# Nanobody substitutions against exodeoxyribonuclease V subunit alpha

The target was exodeoxyribonuclease V subunit alpha from Pasteurellaceae.

Target sequence: MKGYRADCVAQVLQSAVENYADFLHYIQSLSAQNAQLEDNILAEVFAKFNSVRFLTALRTGEFGVEQLNQSIAEKLRQKGLLQFKHSRDWYLGQPVMVNRNDNNVGLFNGDIGIYLGNRRVWFETGDGYKSVSISRVPSHETAFVMTVHKSQGSEFPHTFLVLPTENSPILSKELIYTALTRAKKQLTVFTAENIWKSAVRNPIKRQSGLGNLLSINNRA

Starting nanobody, numbered sequentially along the chain: EVQLQASGGGLVQAGGSLRLSCAASGSISDGYIWAWYRQSPGKERELVAKSLGGLTAIADSVKGRFTISNDAAKNTVDLQMNSLKPEDTAVYYCNARSILPGPRSSGDADVWGQGTQVTVSS

Backbone model:
Amino acid sequence: MKGYRADCVAQVLQSAVENYADFLHYIQSLSAQNAQLEDNILAEVFAKFNSVRFLTALRTGEFGVEQLNQSIAEKLRQKGLLQFKHSRDWYLGQPVMVNRNDNNVGLFNGDIGIYLGNRRVWFETGDGYKSVSISRVPSHETAFVMTVHKSQGSEFPHTFLVLPTENSPILSKELIYTALTRAKKQLTVFTAENIWKSAVRNPIKRQSGLGNLLSINNRA
Amino acid sequence: EVQLQASGGGLVQAGGSLRLSCAASGSISDGYIWAWYRQSPGKERELVAKSLGGLTAIADSVKGRFTISNDAAKNTVDLQMNSLKPEDTAVYYCNARSILPGPRSSGDADVWGQGTQVTVSS
Repeated sequence: MKGYRADCVAQVLQSAVENYADFLHYIQSLSAQNAQLEDNILAEVFAKFNSVRFLTALRTGEFGVEQLNQSIAEKLRQKGLLQFKHSRDWYLGQPVMVNRNDNNVGLFNGDIGIYLGNRRVWFETGDGYKSVSISRVPSHETAFVMTVHKSQGSEFPHTFLVLPTENSPILSKELIYTALTRAKKQLTVFTAENIWKSAVRNPIKRQSGLGNLLSINNRA
Repeated sequence: EVQLQASGGGLVQAGGSLRLSCAASGSISDGYIWAWYRQSPGKERELVAKSLGGLTAIADSVKGRFTISNDAAKNTVDLQMNSLKPEDTAVYYCNARSILPGPRSSGDADVWGQGTQVTVSS
């Protein structure tokens, strides 16, 4: 099938550069102007970030969420869109996802924040926006990419799904369905042809079912 | 160079049914999302249903009443509309959109058919 690309991480990284550029340029302009982070500005920041979402099925490996986030951050730095000495430092424009509930700061597993400088990470709330000091943010990870199940209940104008190059029990019809339902307007899939055909054609027939596979981590 | 032709629209009384068909002039692989959209006067175009490799998703506003299906032998994607209501009155458009990344060889990432009018009378 023409148009299916084998699995190259470089293609994912290039796509992330193209799709995060508008978001990161906007943040750089806010910093250069010493803009006040009022609700209308924060709404634009989050709207630009949420215009795309990169999803993967795996946590580890070349196509896992951990390595993809590190590689994307480094590629964005090489392109001048991020500035950091070490990728584990806080840096302007860094999106993070909270990994653990913390009632003291009112943050919950799966909450997404963006570091906007001055040692503050900003989060969307039901009542607007709140900032949390970087010293008070609970366990978290960089969130340019997340796992499919961590995006539960959300839709994005453009959803990107990254599949691994080797077959895996987690690659199933239900995984593809979940990505399809996240995509408001467009779905782009990074996959090898054989992996795609296997995932689309094969239902999960195991006793545990797709829900068990997709929920290997905590619920959000 | 895929071209799409939508058909099957018409006038129907509330509670009735219609079946819309979207025929493709070229081969559309399982690398495309086939979709039906509709547009009522004065409103933005909205998604009704989409299909990818046999997987389907239906908009909440029509869930339980509309279904989307593919017919590989006819190279069509159909929208079965049951229990029609006056608010379903719209021009219905079919669409095919590639899921593949990278530069599109011909710029055919997004293909639209001509609309077909559906009118549901009270």

All structures were computed, and every statement about binding rests on a prediction of the interface, not a measurement.

## Ser29 to Asp, Asp30 to His, Leu52 to Tyr and Ile99 to Phe

The first mutant changed Ser29 to Asp, Asp30 to His, Leu52 to Tyr and Ile99 to Phe, and was predicted to destabilize the complex greatly. It could not be placed reliably on the target. In the starting design, which remained the template, Ser29 only grazed target Met1, while Asp30 in CDR1 made a backbone hydrogen bond to Trp196 and a salt bridge with Lys197. Leu52 in CDR2 and Ile99 in CDR3 lay against a hydrophobic patch comprising the target's Leu180, Leu187, Val189 and Trp196. Aromatic rings may have crowded this patch, but no substitution could be blamed individually.

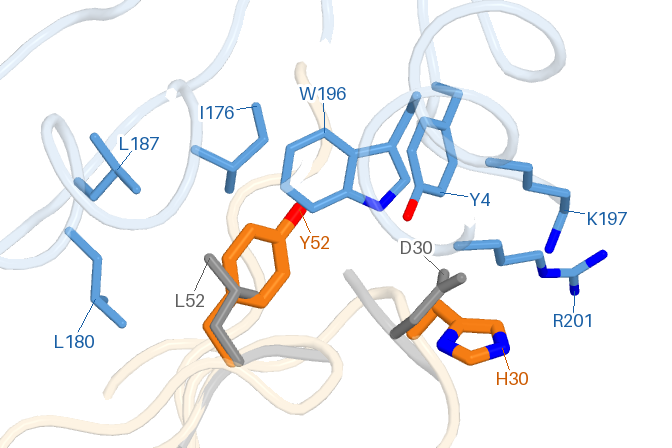
Asp30 to His and Leu52 to Tyr, overlaid on the earlier pose near target Leu180, Trp196 and Lys197, with old side chains gray, new ones orange and target residues blue. Dashes in these pictures mark polar contacts in a single prediction; the discussion ignores those that don't recur across predictions.

## Pro101 to Leu

Changing Pro101 to Leu in CDR3 was expected to reduce affinity sharply. The proline had rested against Thr188 and Phe190 on a target strand, and the mutant yielded no trustworthy binding arrangement. Leucine is larger and lacks the ring that restrains the backbone, so either crowding or altered loop shape could have been responsible.

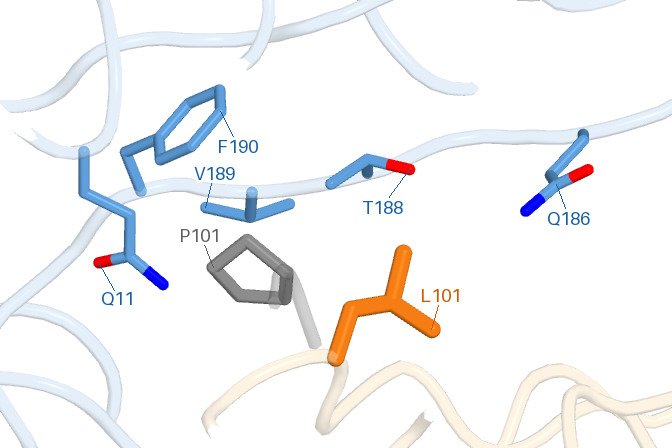
Pro101 to Leu, overlaid on the earlier pose beside target Thr188, Val189 and Phe190.

## Asp110 to Asn

Asp110 to Asn, later in CDR3, was predicted to stabilize the complex, and this mutant became the template. The substitution removed a negative charge with little change in size. Neither residue touched the target consistently, so the contacts did not explain the gain.

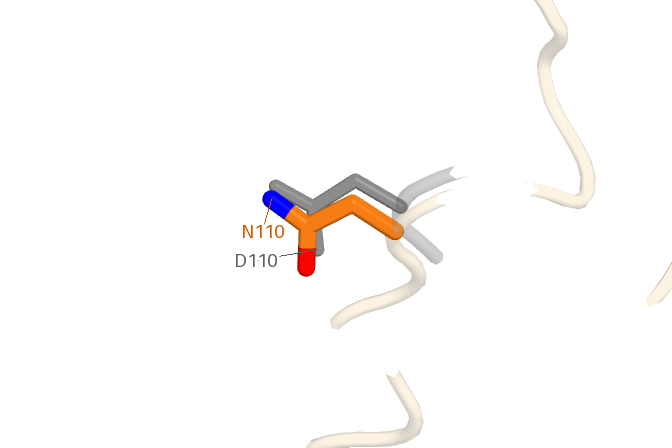
Asp110 to Asn, with no target residue close enough to be drawn.

## Ile99 to Val

Shortening Ile99 to Val left the expected affinity about the same, and isoleucine was retained. Valine preserved the contacts with target Leu187, Val189 and Trp196, along with the main-chain hydrogen bond to Val189. The pose shifted, and binder Arg97 lost its hydrogen bond to the backbone of target Lys185. Either of these branched aliphatic side chains apparently suited the site.

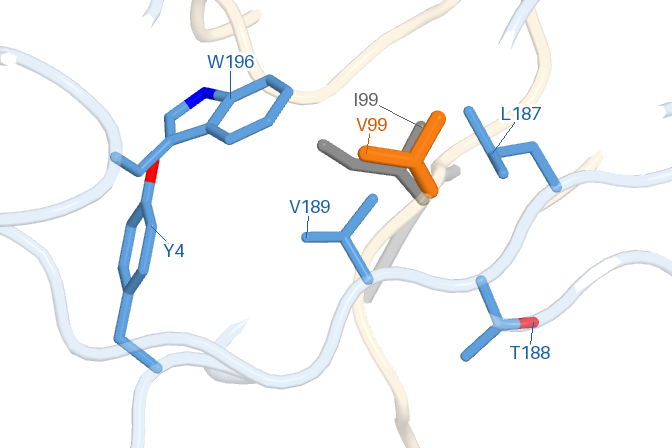
Ile99 to Val beside target Leu187, Val189 and Trp196.

## Ser29 to Ala, Lys50 to Glu, Leu52 to Gly and Arg97 to Gln

Together, Ser29 to Ala, Lys50 to Glu, Leu52 to Gly and Arg97 to Gln were predicted to destabilize the complex severely, and none was kept. No dependable pose emerged. Ser29 had lacked a stable contact, but Lys50 had donated hydrogen bonds to the backbone of target Leu180 and Ala183, which a glutamate side chain would not normally do. Glycine removed the side chain that had covered Leu180 and Trp196, and glutamine shortened the one that had reached Lys185 and Gln186. Any combination of these changes might have contributed.

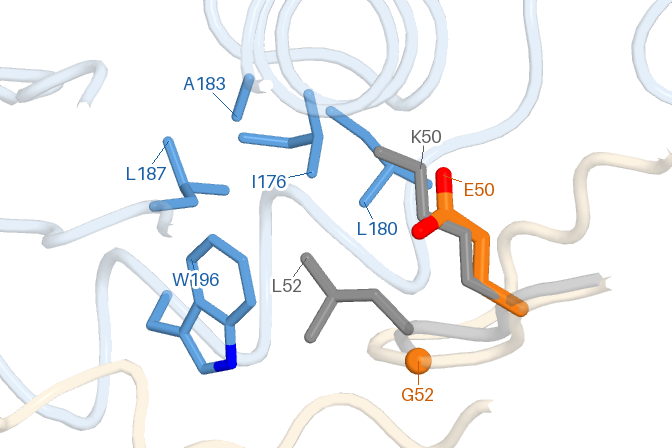
Lys50 to Glu and Leu52 to Gly, overlaid on the earlier pose near target Leu180, Ala183 and Trp196.

## Pro101 to Val

A large reduction in affinity was expected for Pro101 to Val, so proline stayed. Valine touched target Gln11 and Thr188 and formed a main-chain hydrogen bond with Val189, but gave up Phe190. As the pose shifted, binder Leu100, Gly102 and Pro103 gained contacts with target Trp196, Gln11 and Tyr4, respectively, while Arg97 lost its bond to Lys185. The added contacts did not compensate, which suggested that a close fit against Phe190 mattered more.

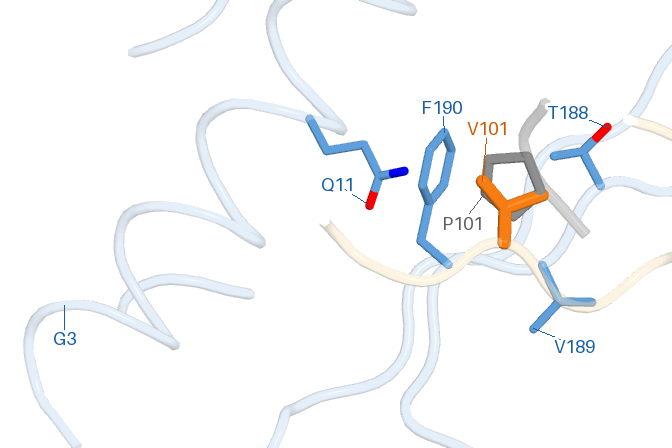
Pro101 to Val near target Gln11, Thr188, Val189 and Phe190.

## Ser29 to Arg, Asp30 to Tyr, Ser98 to Gly and Pro101 to Tyr

The mutant combining Ser29 to Arg, Asp30 to Tyr, Ser98 to Gly and Pro101 to Tyr was predicted to be far less stable in complex and was discarded. Its position on the target was uncertain. In the template, Ser29 had no lasting contact, Asp30 bonded through its backbone to target Trp196, and Ser98 only brushed Leu187. A bulky replacement for Pro101 beside Thr188 and Phe190 was a plausible cause given the single mutants, although this combination could not establish it.

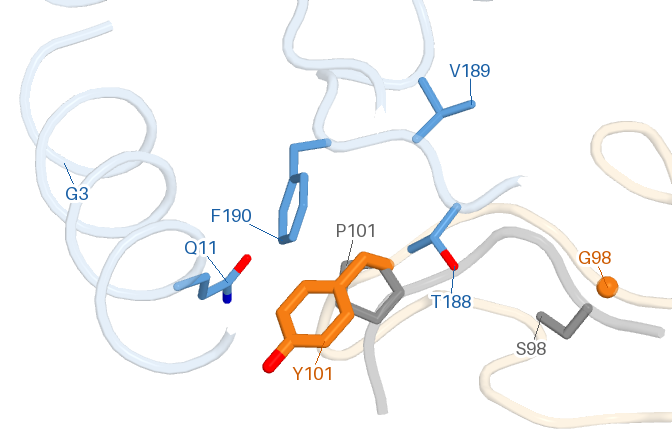
Pro101 to Tyr and Ser98 to Gly, shown with target Thr188, Val189 and Phe190.

## Asp30 to Tyr, Gly31 to Arg, Lys50 to Leu and Pro101 to Met

With Asp30 to Tyr, Gly31 to Arg, Lys50 to Leu and Pro101 to Met, expected affinity fell steeply, and the template stood. The nanobody adopted a different pose. Tyr30 hydrogen-bonded to target Glu193 and lay against Trp196, Lys197 and Val200, while Arg31 formed a salt bridge with Glu193. Leu50 met Tyr177, lacking the lysine's bonds to Leu180 and Ala183, and Met101 contacted Val189 and Trp196 in place of Thr188 and Phe190. The new polar contacts apparently could not make up for the original arrangement.

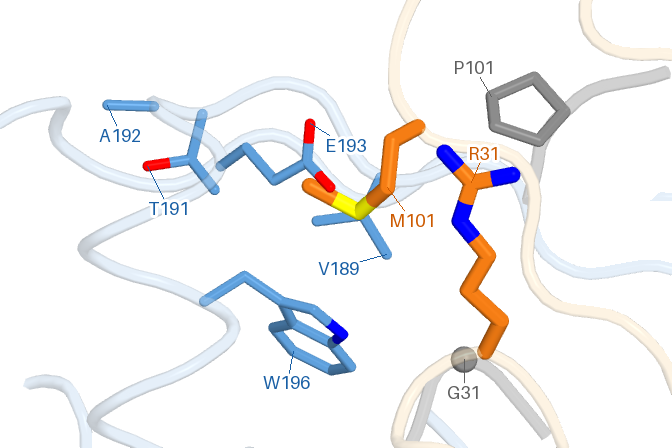
Pro101 to Met and Gly31 to Arg near target Val189, Glu193 and Trp196, with the old binder overlaid on the new pose.

## Arg97 to Gln, Ile99 to Val, Pro101 to Ala and Gly107 to Pro

Four CDR3 substitutions, Arg97 to Gln, Ile99 to Val, Pro101 to Ala and Gly107 to Pro, had little net effect on predicted stability and were not adopted. Gln97 lost the bond to target Lys185 and scarcely reached Gln186, Val99 kept the isoleucine's contacts, and position 107 still had no regular partner. Ala101 lost Thr188 but retained Phe190 and made a main-chain hydrogen bond with Val189. In the shifted pose, binder Gly31 bonded to target Trp196, and Leu52 also reached Ile176 and Val200. Proline was thus dispensable in this combination, perhaps because alanine was small enough to fit.

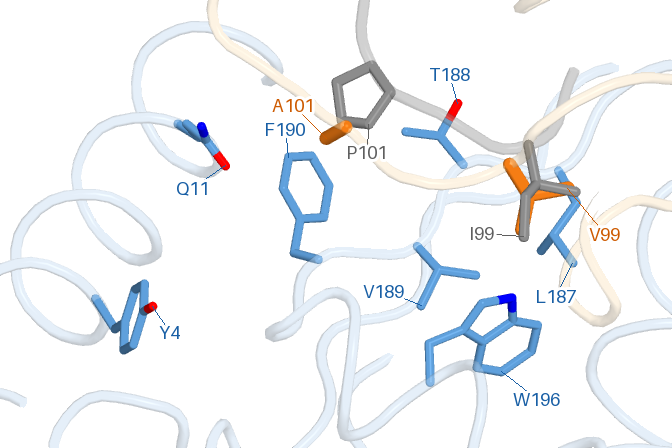
Ile99 to Val and Pro101 to Ala beside target Leu187, Val189, Phe190 and Trp196.

## Gly31 to His

Gly31 to His in CDR1 was expected to enhance affinity and was carried into the template. Glycine had made only marginal contact with target Met1, whereas the histidine settled against Trp196. Covering more of this large aromatic side chain probably helped. The gain came despite the loss of binder Arg97's bond to target Lys185, again suggesting that this bond was optional.

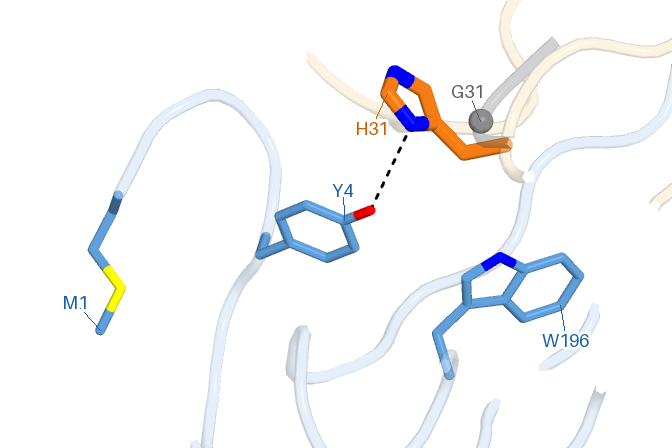
Gly31 to His near target Met1, Tyr4 and Trp196.

## Lys50 to Arg

Predicted stability was essentially unchanged by Lys50 to Arg, and lysine remained. Arginine reproduced the hydrogen bonds to the backbone of target Leu180 and Ala183, as well as the nonpolar contact with Leu180. Both residues carry a positively charged donor on a long stem, which seemed well suited to reaching backbone carbonyls at the end of this target helix.

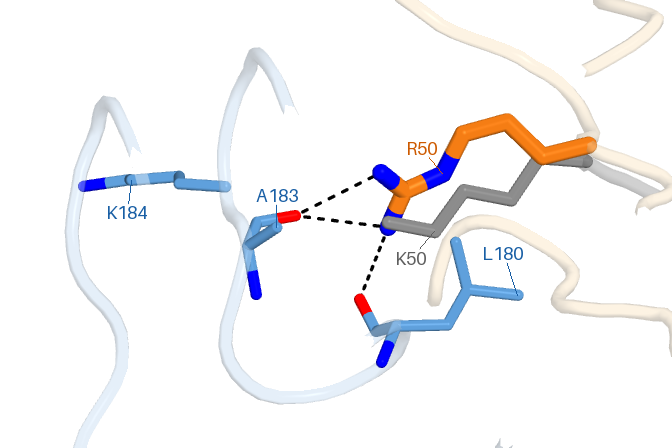
Lys50 to Arg beside target Leu180, Ala183 and Lys184.

## His31 to Thr, Ile33 to Met, Gly53 to Ala and Gly102 to Gln

His31 to Thr, Ile33 to Met, Gly53 to Ala and Gly102 to Gln were jointly predicted to stabilize the complex, and all entered the template. Thr31 kept the contact with target Trp196 and added Tyr4, showing that no ring was needed to reach either. Met33 stayed against Leu180 but lost Leu187. Ala53 turned a glancing approach to Val200 into a firm contact, and Gln102 came just within reach of Gly3 and Arg5. Binder Asp30 lost its backbone bond to Trp196. Fuller coverage around the hydrophobic patch may have helped, but no substitution was tested alone.

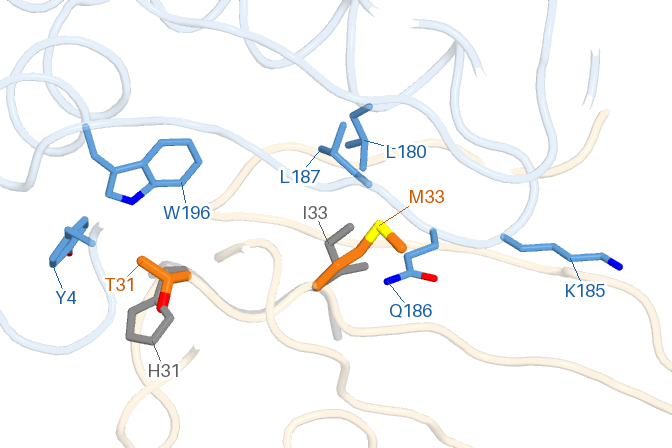
Ile33 to Met and His31 to Thr near target Tyr4, Leu180, Leu187 and Trp196.

## Arg104 to Glu

Reversing a CDR3 charge with Arg104 to Glu made little difference to expected affinity and was not carried forward. Arginine had skimmed target Met1, while glutamate lay against Lys2 without forming a salt bridge. This contact with the target's N-terminus was probably too peripheral to matter much.

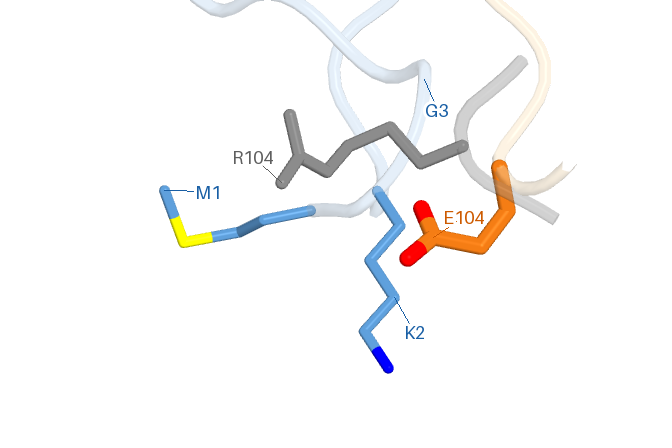
Arg104 to Glu beside target Met1, Lys2 and Gly3.

## Leu52 to Val

Leu52 to Val was predicted to leave the complex about as stable as before, so leucine was kept. The shorter side chain still touched target Leu180 and Trp196, suggesting some latitude in the size of an aliphatic residue here.

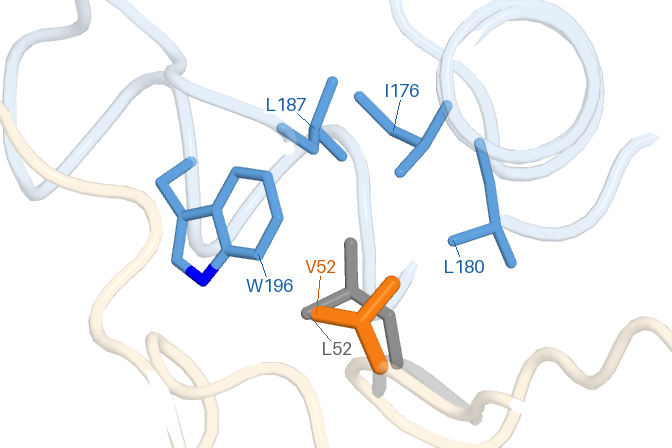
Leu52 to Val near target Ile176, Leu180, Leu187 and Trp196.

## Thr56 to Ile

No appreciable change in affinity was expected from Thr56 to Ile in CDR2, and the template was unchanged. Threonine had lightly touched target Tyr177 and Asn217, and isoleucine only skirted Tyr177. The added hydrophobic surface apparently found little to bury.

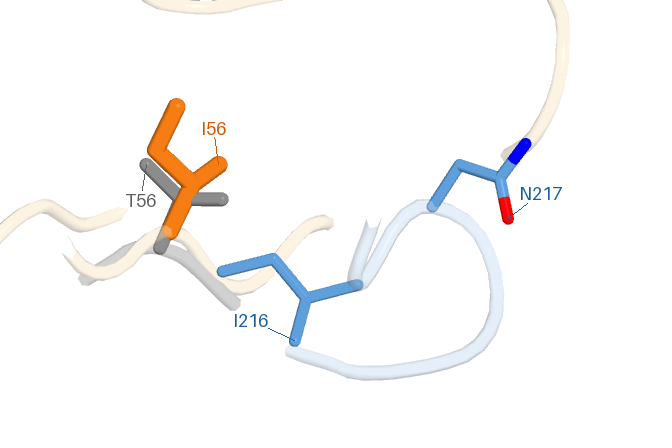
Thr56 to Ile near target Ile216 and Asn217.

## The resulting design and the target's preferences

The best design carried Gly31 to Thr, Ile33 to Met, Gly53 to Ala, Gly102 to Gln and Asp110 to Asn. It had a confidently modelled interface and was expected to have much higher affinity than the starting nanobody.

Final sequence: EVQLQASGGGLVQAGGSLRLSCAASGSISDTYMWAWYRQSPGKERELVAKSLAGLTAIADSVKGRFTISNDAAKNTVDLQMNSLKPEDTAVYYCNARSILPQPRSSGDANVWGQGTQVTVSS

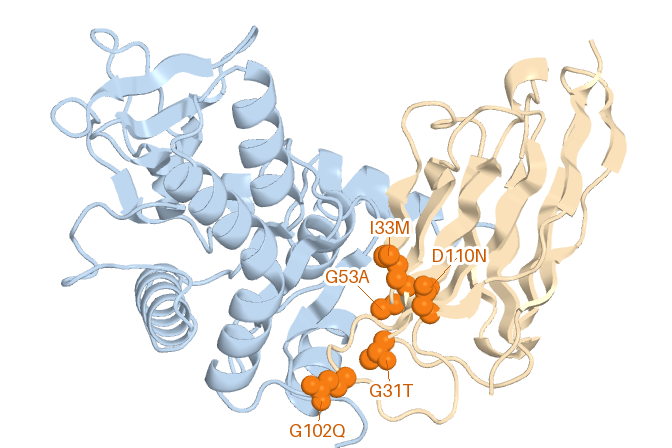
The final complex, with the target pale blue, the binder pale orange and side chains that differ from the start shown as orange spheres.

The predictions favored covering the target's hydrophobic patch with moderately sized side chains. Leucine or valine at binder position 52 spanned Leu180 and Trp196, and isoleucine or valine at 99 met Leu187, Val189 and Trp196 while bonding to the Val189 backbone. Around them, binder Met33 covered Leu180, Ala53 met Val200, Leu55 lay against Lys173, Ile176 and Tyr177, and Leu100 touched Gly3 and Tyr4. At position 31, histidine was favored over glycine, and threonine also reached Trp196 in the best design.

Among polar contacts, the predictions supported lysine or arginine at binder position 50, bonding to the backbone of target Leu180 and Ala183. Binder Asp30 and Arg97 finished with hydrogen bonds to Trp196 and Gln186, respectively, though their bonds varied along the way. Asparagine was preferred to aspartate at 110 for reasons the contacts did not reveal.

The clearest change to avoid was a larger residue at binder position 101, against target Thr188 and Phe190, where only proline or, in one combination, alanine preserved predicted affinity. The predictions also disfavored mutants that removed the positive charge at 50, placed glycine at 52, or put aromatic rings at 30, 52 or 99, although those changes were only ever tested alongside others.